Binder design against the methyltransferase RsmD

The target was 16S rRNA (guanine(966)-N(2))-methyltransferase RsmD from Bacillota.

Target sequence: MRVIAGEKRGKKLMSFPGEKIRPTTDKVKGAIFNSLQSEVREAKVFVDLFAGTGAMGIEALSRGVETAYFFDLSGDSIQIIKKNLALTGYETRAKVFNLSAEKGLEWLYKNKVNCDIIFMDPPYAQGEETISFIETISEKEILSGNGKLVIESKKSVIMPIEKKNLMCYKSKKYGITTVSYYAGENYE

Starting minibinder sequence: SIEEETFVYNLSGARFRRRARETIREVKEEMRELARRGLRSSMMLKFTTKNGRPILLIIVDREVQ

Backbone model:
Amino acid sequence: MRVIAGEKRGKKLMSFPGEKIRPTTDKVKGAIFNSLQSEVREAKVFVDLFAGTGAMGIEALSRGVETAYFFDLSGDSIQIIKKNLALTGYETRAKVFNLSAEKGLEWLYKNKVNCDIIFMDPPYAQGEETISFIETISEKEILSGNGKLVIESKKSVIMPIEKKNLMCYKSKKYGITTVSYYAGENYE
Amino acid sequence: SIEEETFVYNLSGARFRRRARETIREVKEEMRELARRGLRSSMMLKFTTKNGRPILLIIVDREVQ
């Protein structure tokens, strides 16, 4: 797995030695950031709620985002994220938390972090859990005014067009997965 | 293989209506380019209502190599 673009383009990142967690592929990662080019150029804060190896947050940092937040429940993931941050030199622009996504969202809310891009790729997500995250992010107003919520899900999961004040403005299917993009109705 | 992309527009706003028209134009041009390369594509427009608002779904299928 490699950084695709930006300051650290081509840098190799450590992956999981096993198959316990499957990170977003380079193809899908590239497509997501291509869809978010202007957002990433203007973003101060990127959040990865199921960070895995840290590849998504590190890609965001390489493309110019000021700060990335990494949440993962797995201690193994936290160790790999820290190693990858060291390999890329992004340690001082990263905040790494061994927390679940639910506790991560609560932390962001309590600490009034204004999130410009939130990414979610939950490894065992069911449709109901994913919808609950959308509702929480909307209700607690965790996204900035022009913020985007990006969710990778299984193709079989029916993703909502709208929940609370967040609306899907684009989705794209890649084999067995879908990437859905949400924003507030008055985004821009 | 075939990859699907869906664009969603709230047609209540003039700005979003303009962006929808631009997307349709861009997709049509892309479909012509794909056809020149021997690759299949399709575009389907679906109109629906959500909370009393008119919503347009632009569903695009593209063959990828």
């Amino acid at each position: 797995m490699r950084v695709i673009a930006g300051e650290k383009r081509g840098k190799k990142l450590m992956s999981f030695p096993g198959e316990k967690i499957r990170p977003t592929t380079d193809k899908v990662k590239g497509a997501i950031f291509n869809s978010l080019q202007s957002e990433v150029r203007e973003a101060k804060v990127f959040v990865d709620l199921f960070a895995g190896t840290g590849a998504m947050g590190i890609e965001a940092l390489s493309r110019g985002v000021e700060t990335a937040y990494f949440f993962d429940l797995s201690g193994d993931s936290i160790q790999i994220i820290k190693k990858n941050l060291a390999l890329t030199g992004y340690e001082t622009r990263a905040k790494v938390f061994n927390l679940s996504a639910e506790k991560g969202l609560e932390w962001l809310y309590k600490n009034k972090v204004n999130c410009d891009i939130i990414f979610m790729d939950p490894p065992y997500a069911q449709g109901e859990e994913t919808i609950s995250f959308i509702e929480t992010i909307s209700e607690k107003e965790i996204l900035s005014g022009n913020g985007k919520l990006v969710i990778e899900s299984k193709k079989s999961v029916i993703m909502p067009i709208e929940k609370k004040n967040l609306m899907c403005y684009k989705s794209k299917k890649y084999g067995i997965t879908t990437v859905s993009y949400y924003a507030g109705e008055n985004y821009e | 293989s075939i990859e699907e992309e869906t664009f969603v527009y709230n047609l209540s706003g003039a700005r979003f209506r303009r962006r929808a028209r631009e997307t349709i134009r861009e997709v049509k041009e892309e479909m012509r380019e794909l056809a020149r390369r021997g690759l299949r594509s399709s575009m389907m427009l679906k109109f629906t209502t959500k909370n009393g608002r008119p919503i347009l779904l632009i569903i695009v299928d593209r063959e990828v190599q």

All structures and binding effects described here came from computation rather than measurement.

Variant 1. T6L, in the binder's first strand, scored below the starting design, which served as the baseline. Binder Thr6 had formed a backbone-to-backbone hydrogen bond with target Ser171, and with leucine the complex could not be modelled confidently. Threonine branches at its beta carbon, which favors an extended strand, so leucine may have supported that pairing less well.

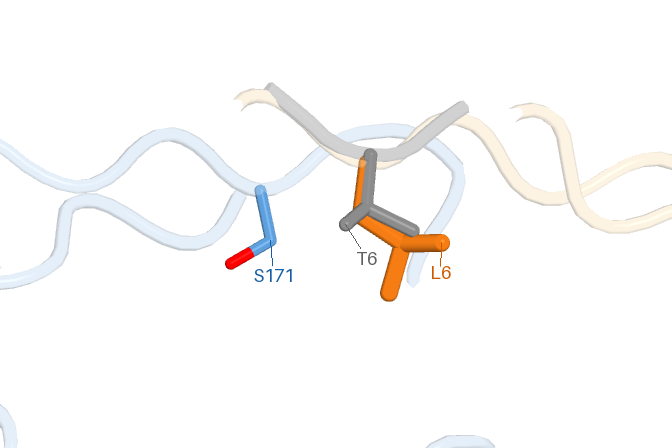
T6L is shown near target Ser171, with the old side chain in gray, the new one in orange and the target residue in blue. Only one of the repeated predictions is pictured each time, with dashes for its possible hydrogen bonds; only those that persist from model to model count as bonds in the text.

Variant 2. With R19V, in the binder's first helix, predicted affinity fell sharply. Arg19 had only grazed target Tyr187, and the variant had no reliable placement on the target. So light a contact did not explain so large a loss, although valine's poor fit to helices may have contributed.

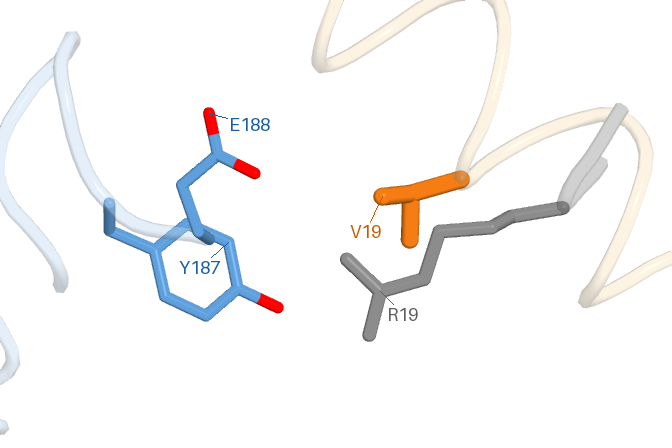
R19V is shown with target Tyr187 and Glu188.

Variant 3. E4Q, in the first strand, made the design less likely to bind, by the model. Binder Glu4 had paired with the backbone of target Lys173, rested against that residue and formed a salt bridge with it. Glutamine has a similar shape but no charge, so losing the salt bridge was a plausible cause, though the variant's pose was too uncertain to confirm it.

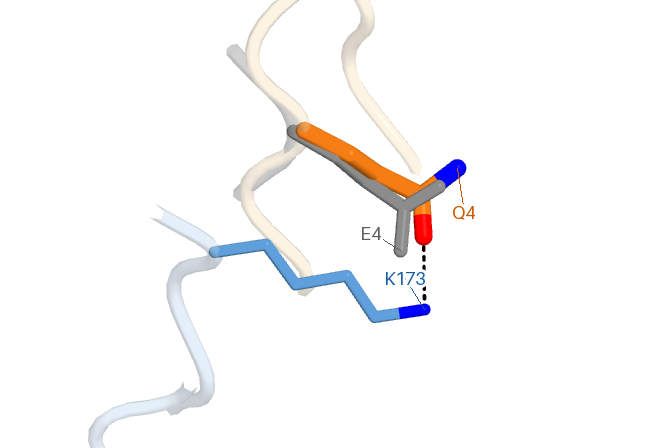
E4Q is shown beside target Lys173.

Variant 4. The first-strand replacement F7Y scored below the baseline. Binder Phe7 had lain against target Lys170, whose long hydrocarbon stem can suit an aromatic ring. The added hydroxyl may have been hard to accommodate, but there was no dependable pose in which to check.

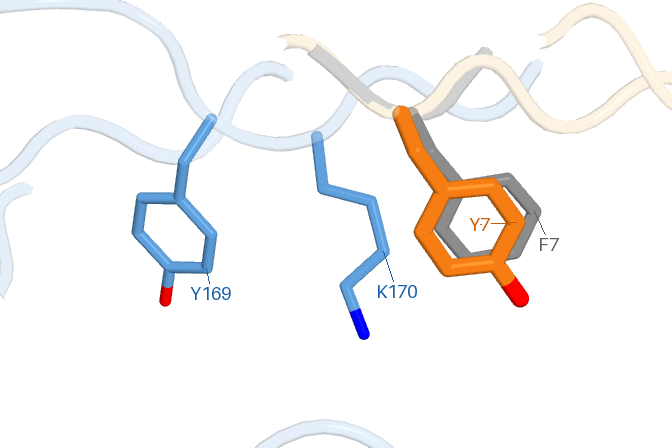
F7Y is shown with target Tyr169 and Lys170.

Variant 5. T6Y sent predicted affinity far below that of the starting design, still the baseline. Where Thr6 had paired with target Ser171, the model could no longer place the binder with confidence. Like leucine, tyrosine lacks beta branching, and its bulk may have further disturbed the strand pairing.

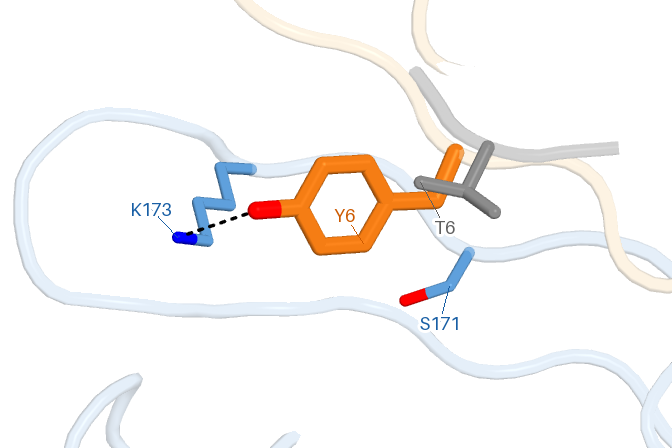
T6Y is shown with target Ser171 and Lys173.

Variant 6. With F16Q, in the first helix, predicted affinity rose, and this variant became the baseline. Binder Phe16 had brushed target Glu185, whereas Gln16 lightly touched target Tyr187 and Glu188. A polar amide probably suited this acidic loop better than a hydrophobic ring did, though such faint contacts were thin evidence.

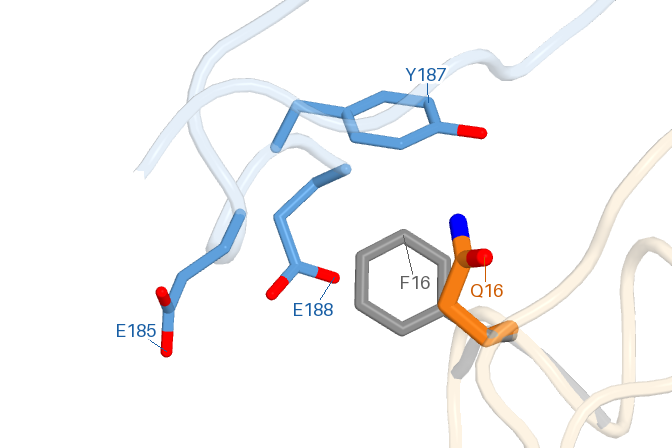
F16Q is shown with target Glu185, Tyr187 and Glu188.

Variant 7. V8I, in the first strand, scored above the baseline and was carried forward with F16Q. Both valine and isoleucine nestled against target Cys168 and Tyr169 and shared a backbone hydrogen bond with Tyr169. Since the partners were unchanged, the gain may have come from isoleucine's extra carbon filling the site more fully while preserving beta branching.

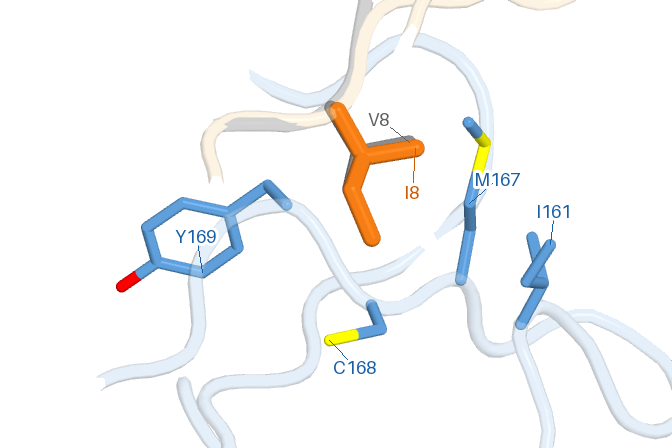
V8I is shown among target Ile161, Met167, Cys168 and Tyr169.

Variant 8. After E3R, early in the first strand, predicted affinity fell. Binder Glu3 had formed a salt bridge with target Lys27, and Arg3 instead put a positive charge beside that lysine. The arginine also leaned on target Tyr174, but this apparently did not compensate for turning attraction into repulsion.

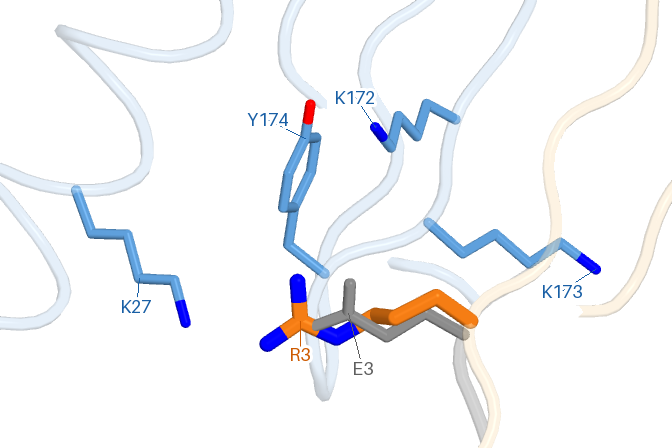
E3R is shown with target Lys27, Lys172, Lys173 and Tyr174.

Variant 9. T6S left the design far less likely to bind, by the model. Ser6 kept the backbone hydrogen bond to target Ser171, so the contacts did not account for the drop. Serine retains threonine's hydroxyl but lacks its methyl branch, suggesting that the branch mattered, perhaps by holding the strand in shape.

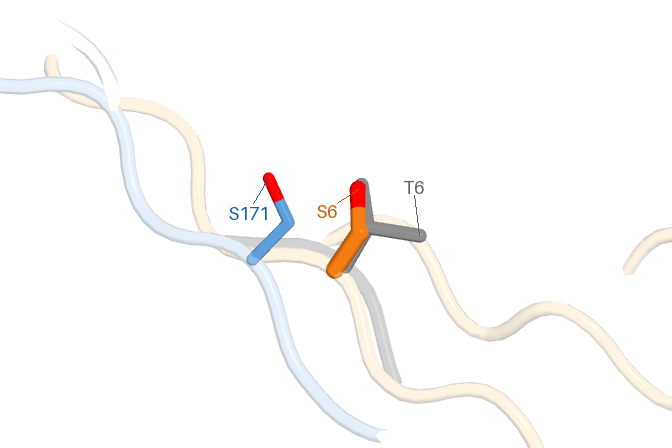
T6S is shown beside target Ser171.

Variant 10. M43E, in the binder's second strand, scored far below the baseline. Neither residue made lasting contact with the target, and a new contact between binder Thr49 and target Glu162 offered no clear explanation. Exchanging a hydrophobic side chain for a charged one may have unsettled the binder's own fold.

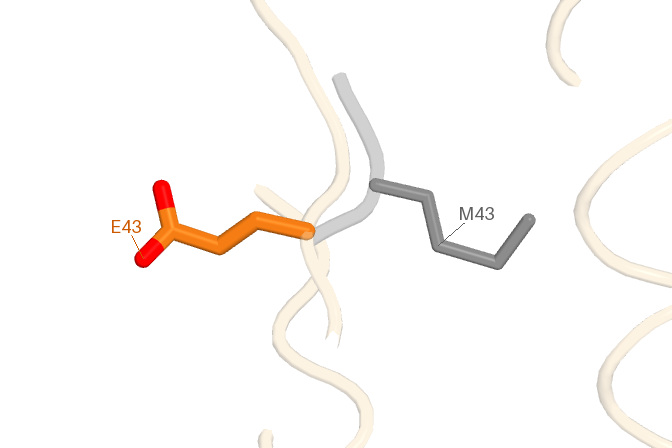
M43E is shown with no target residue near enough to draw.

Variant 11. T6L, now on the baseline carrying F16Q and V8I, again lowered predicted affinity. Leu6 kept the backbone bond to target Ser171 and also pressed against that residue. Binder Ile8 gained contact with target Ile161, while binder Glu5 lost its packing against target Lys170. The strand may have shifted, so that added contact in one place came at a cost in another.

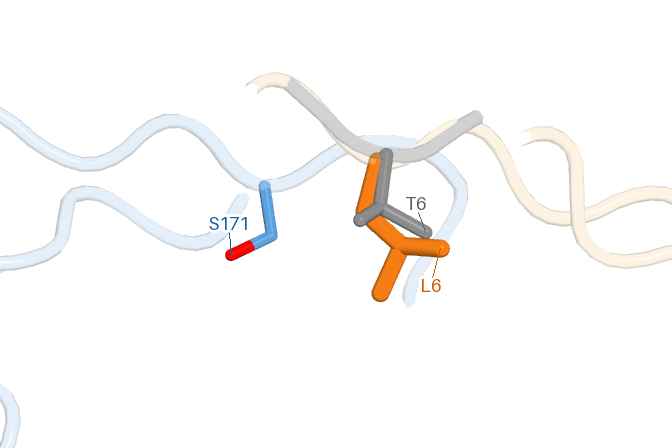
T6L is shown next to target Ser171.

Variant 12. I8T made binding less likely, by the model. Thr8 preserved the backbone bond and packing with target Tyr169 but lost touch with Cys168, and binder Asn10 no longer lay against target Met167. Because threonine is also beta-branched, the result suggested that this position needed hydrophobic bulk as well as a preference for strands.

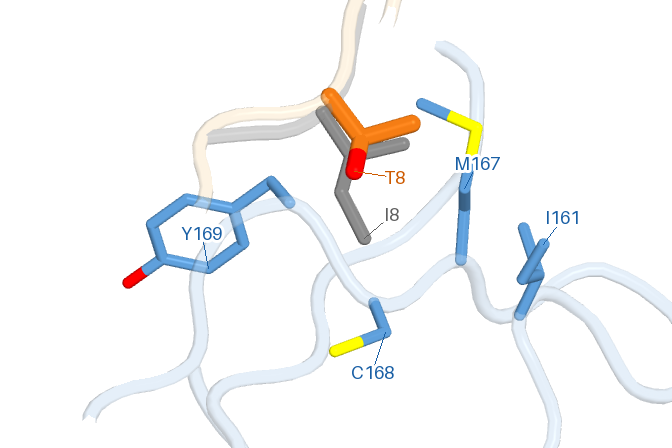
I8T is shown among target Ile161, Met167, Cys168 and Tyr169.

Variant 13. R19A scored about level with the baseline and was not kept. In this baseline, Arg19 lay against target Glu188 and formed a salt bridge with it. Ala19 had no persistent target contact, but binder Gln16 settled against Glu188, perhaps compensating. Alanine also suits helices, so the earlier loss with R19V may have reflected valine itself, although the two were tested on different baselines.

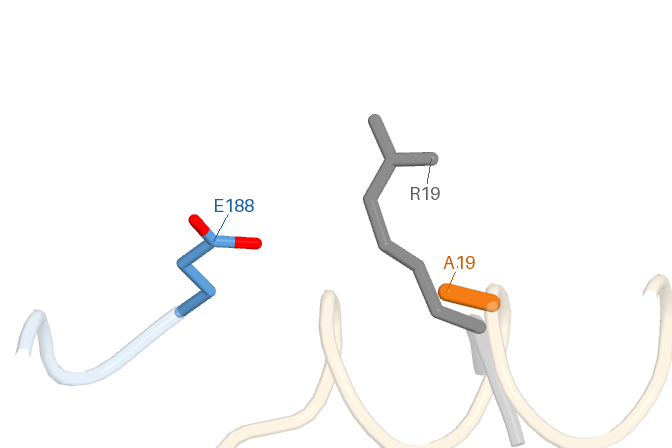
R19A is shown near target Glu188.

Variant 14. G13K, in a binder loop, and T48I, in the second strand, together raised predicted affinity, and both entered the baseline. Neither Gly13 nor Thr48 had engaged the target consistently. Lys13 formed a hydrogen bond to the backbone of target Glu185, and Ile48 just reached target Ile161, while binder Arg19 lost its packing against target Glu188. Lysine plausibly suited the acidic loop and isoleucine its hydrophobic neighbor, but neither replacement could be credited alone.

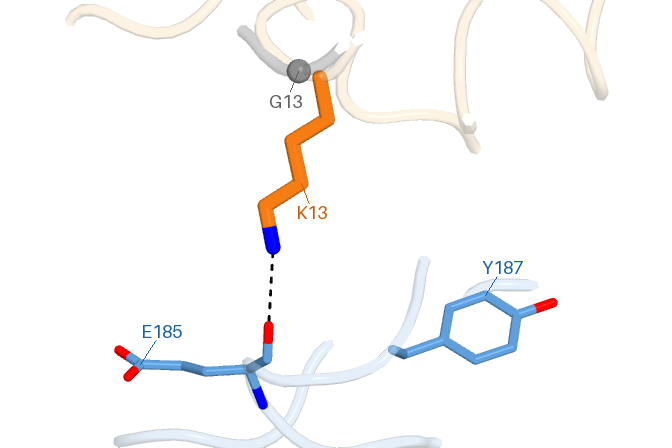
G13K is shown with target Glu185 and Tyr187.

Variant 15. With T6W, predicted affinity fell steeply. Trp6 still made the backbone hydrogen bond to target Ser171, leaving the loss unexplained by contacts. Smaller and larger side chains had now both scored below threonine here, consistent with a need for its compact, beta-branched shape.

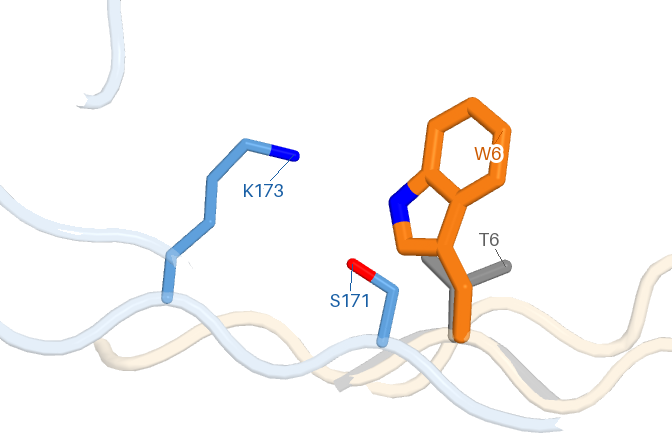
T6W is shown with target Ser171 and Lys173.

Variant 16. K50L, in the second strand, scored above the baseline and was kept. Binder Lys50 had made only glancing contact with target Glu162, whereas Leu50 sat against both Ile161 and Glu162. Binder Arg19 also regained its packing against target Glu188. Covering nonpolar surface here appeared to be worth more than a positive charge that had formed no salt bridge.

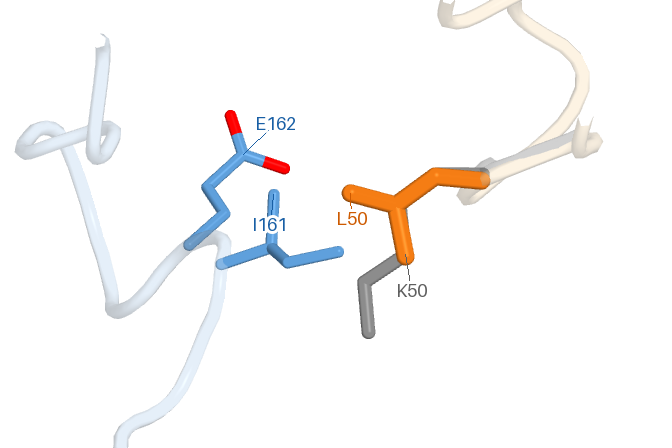
K50L is shown with target Ile161 and Glu162.

The best design overall was variant 16, which carried V8I, G13K, F16Q, T48I and K50L. Its predicted affinity stood far above that of the starting design, and its interface was modelled with confidence.

Final sequence: SIEEETFIYNLSKARQRRRARETIREVKEEMRELARRGLRSSMMLKFITLNGRPILLIIVDREVQ

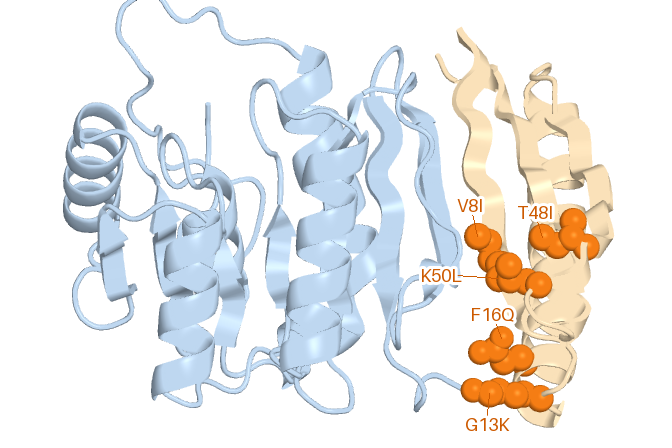
The final complex is shown with the target in pale blue, the binder in pale orange and the side chains that differ from the start as orange spheres.

Against this target, the predictions favored a binder strand paired backbone to backbone with target Tyr169, Ser171 and Lys173. Acidic side chains on that strand met the target's lysines: Glu3 with Lys27, Glu4 with Lys173 and the untested Glu5 with Lys170. Binder position 6 did best as threonine, position 7 as phenylalanine, and position 8 as isoleucine, which supplied hydrophobic bulk against target Cys168 and Tyr169.

Beyond the strand, the predictions favored hydrophobic Leu50 against target Ile161 and Glu162, and polar or basic side chains facing the target loop from Glu185 to Glu188. In the final model, binder Lys13, Gln16 and Arg19 all made hydrogen bonds to that loop, although Lys13 was tested only together with Ile48, and alanine had served about as well as Arg19.

The predictions argued against neutralizing binder Glu4, reversing the charge of Glu3, adding a hydroxyl at position 7 or 8, and exchanging Thr6 for serine, leucine or a large aromatic residue. They also disfavored valine at helix position 19 and glutamate in place of Met43, probably because the interface depended on the binder holding its own fold.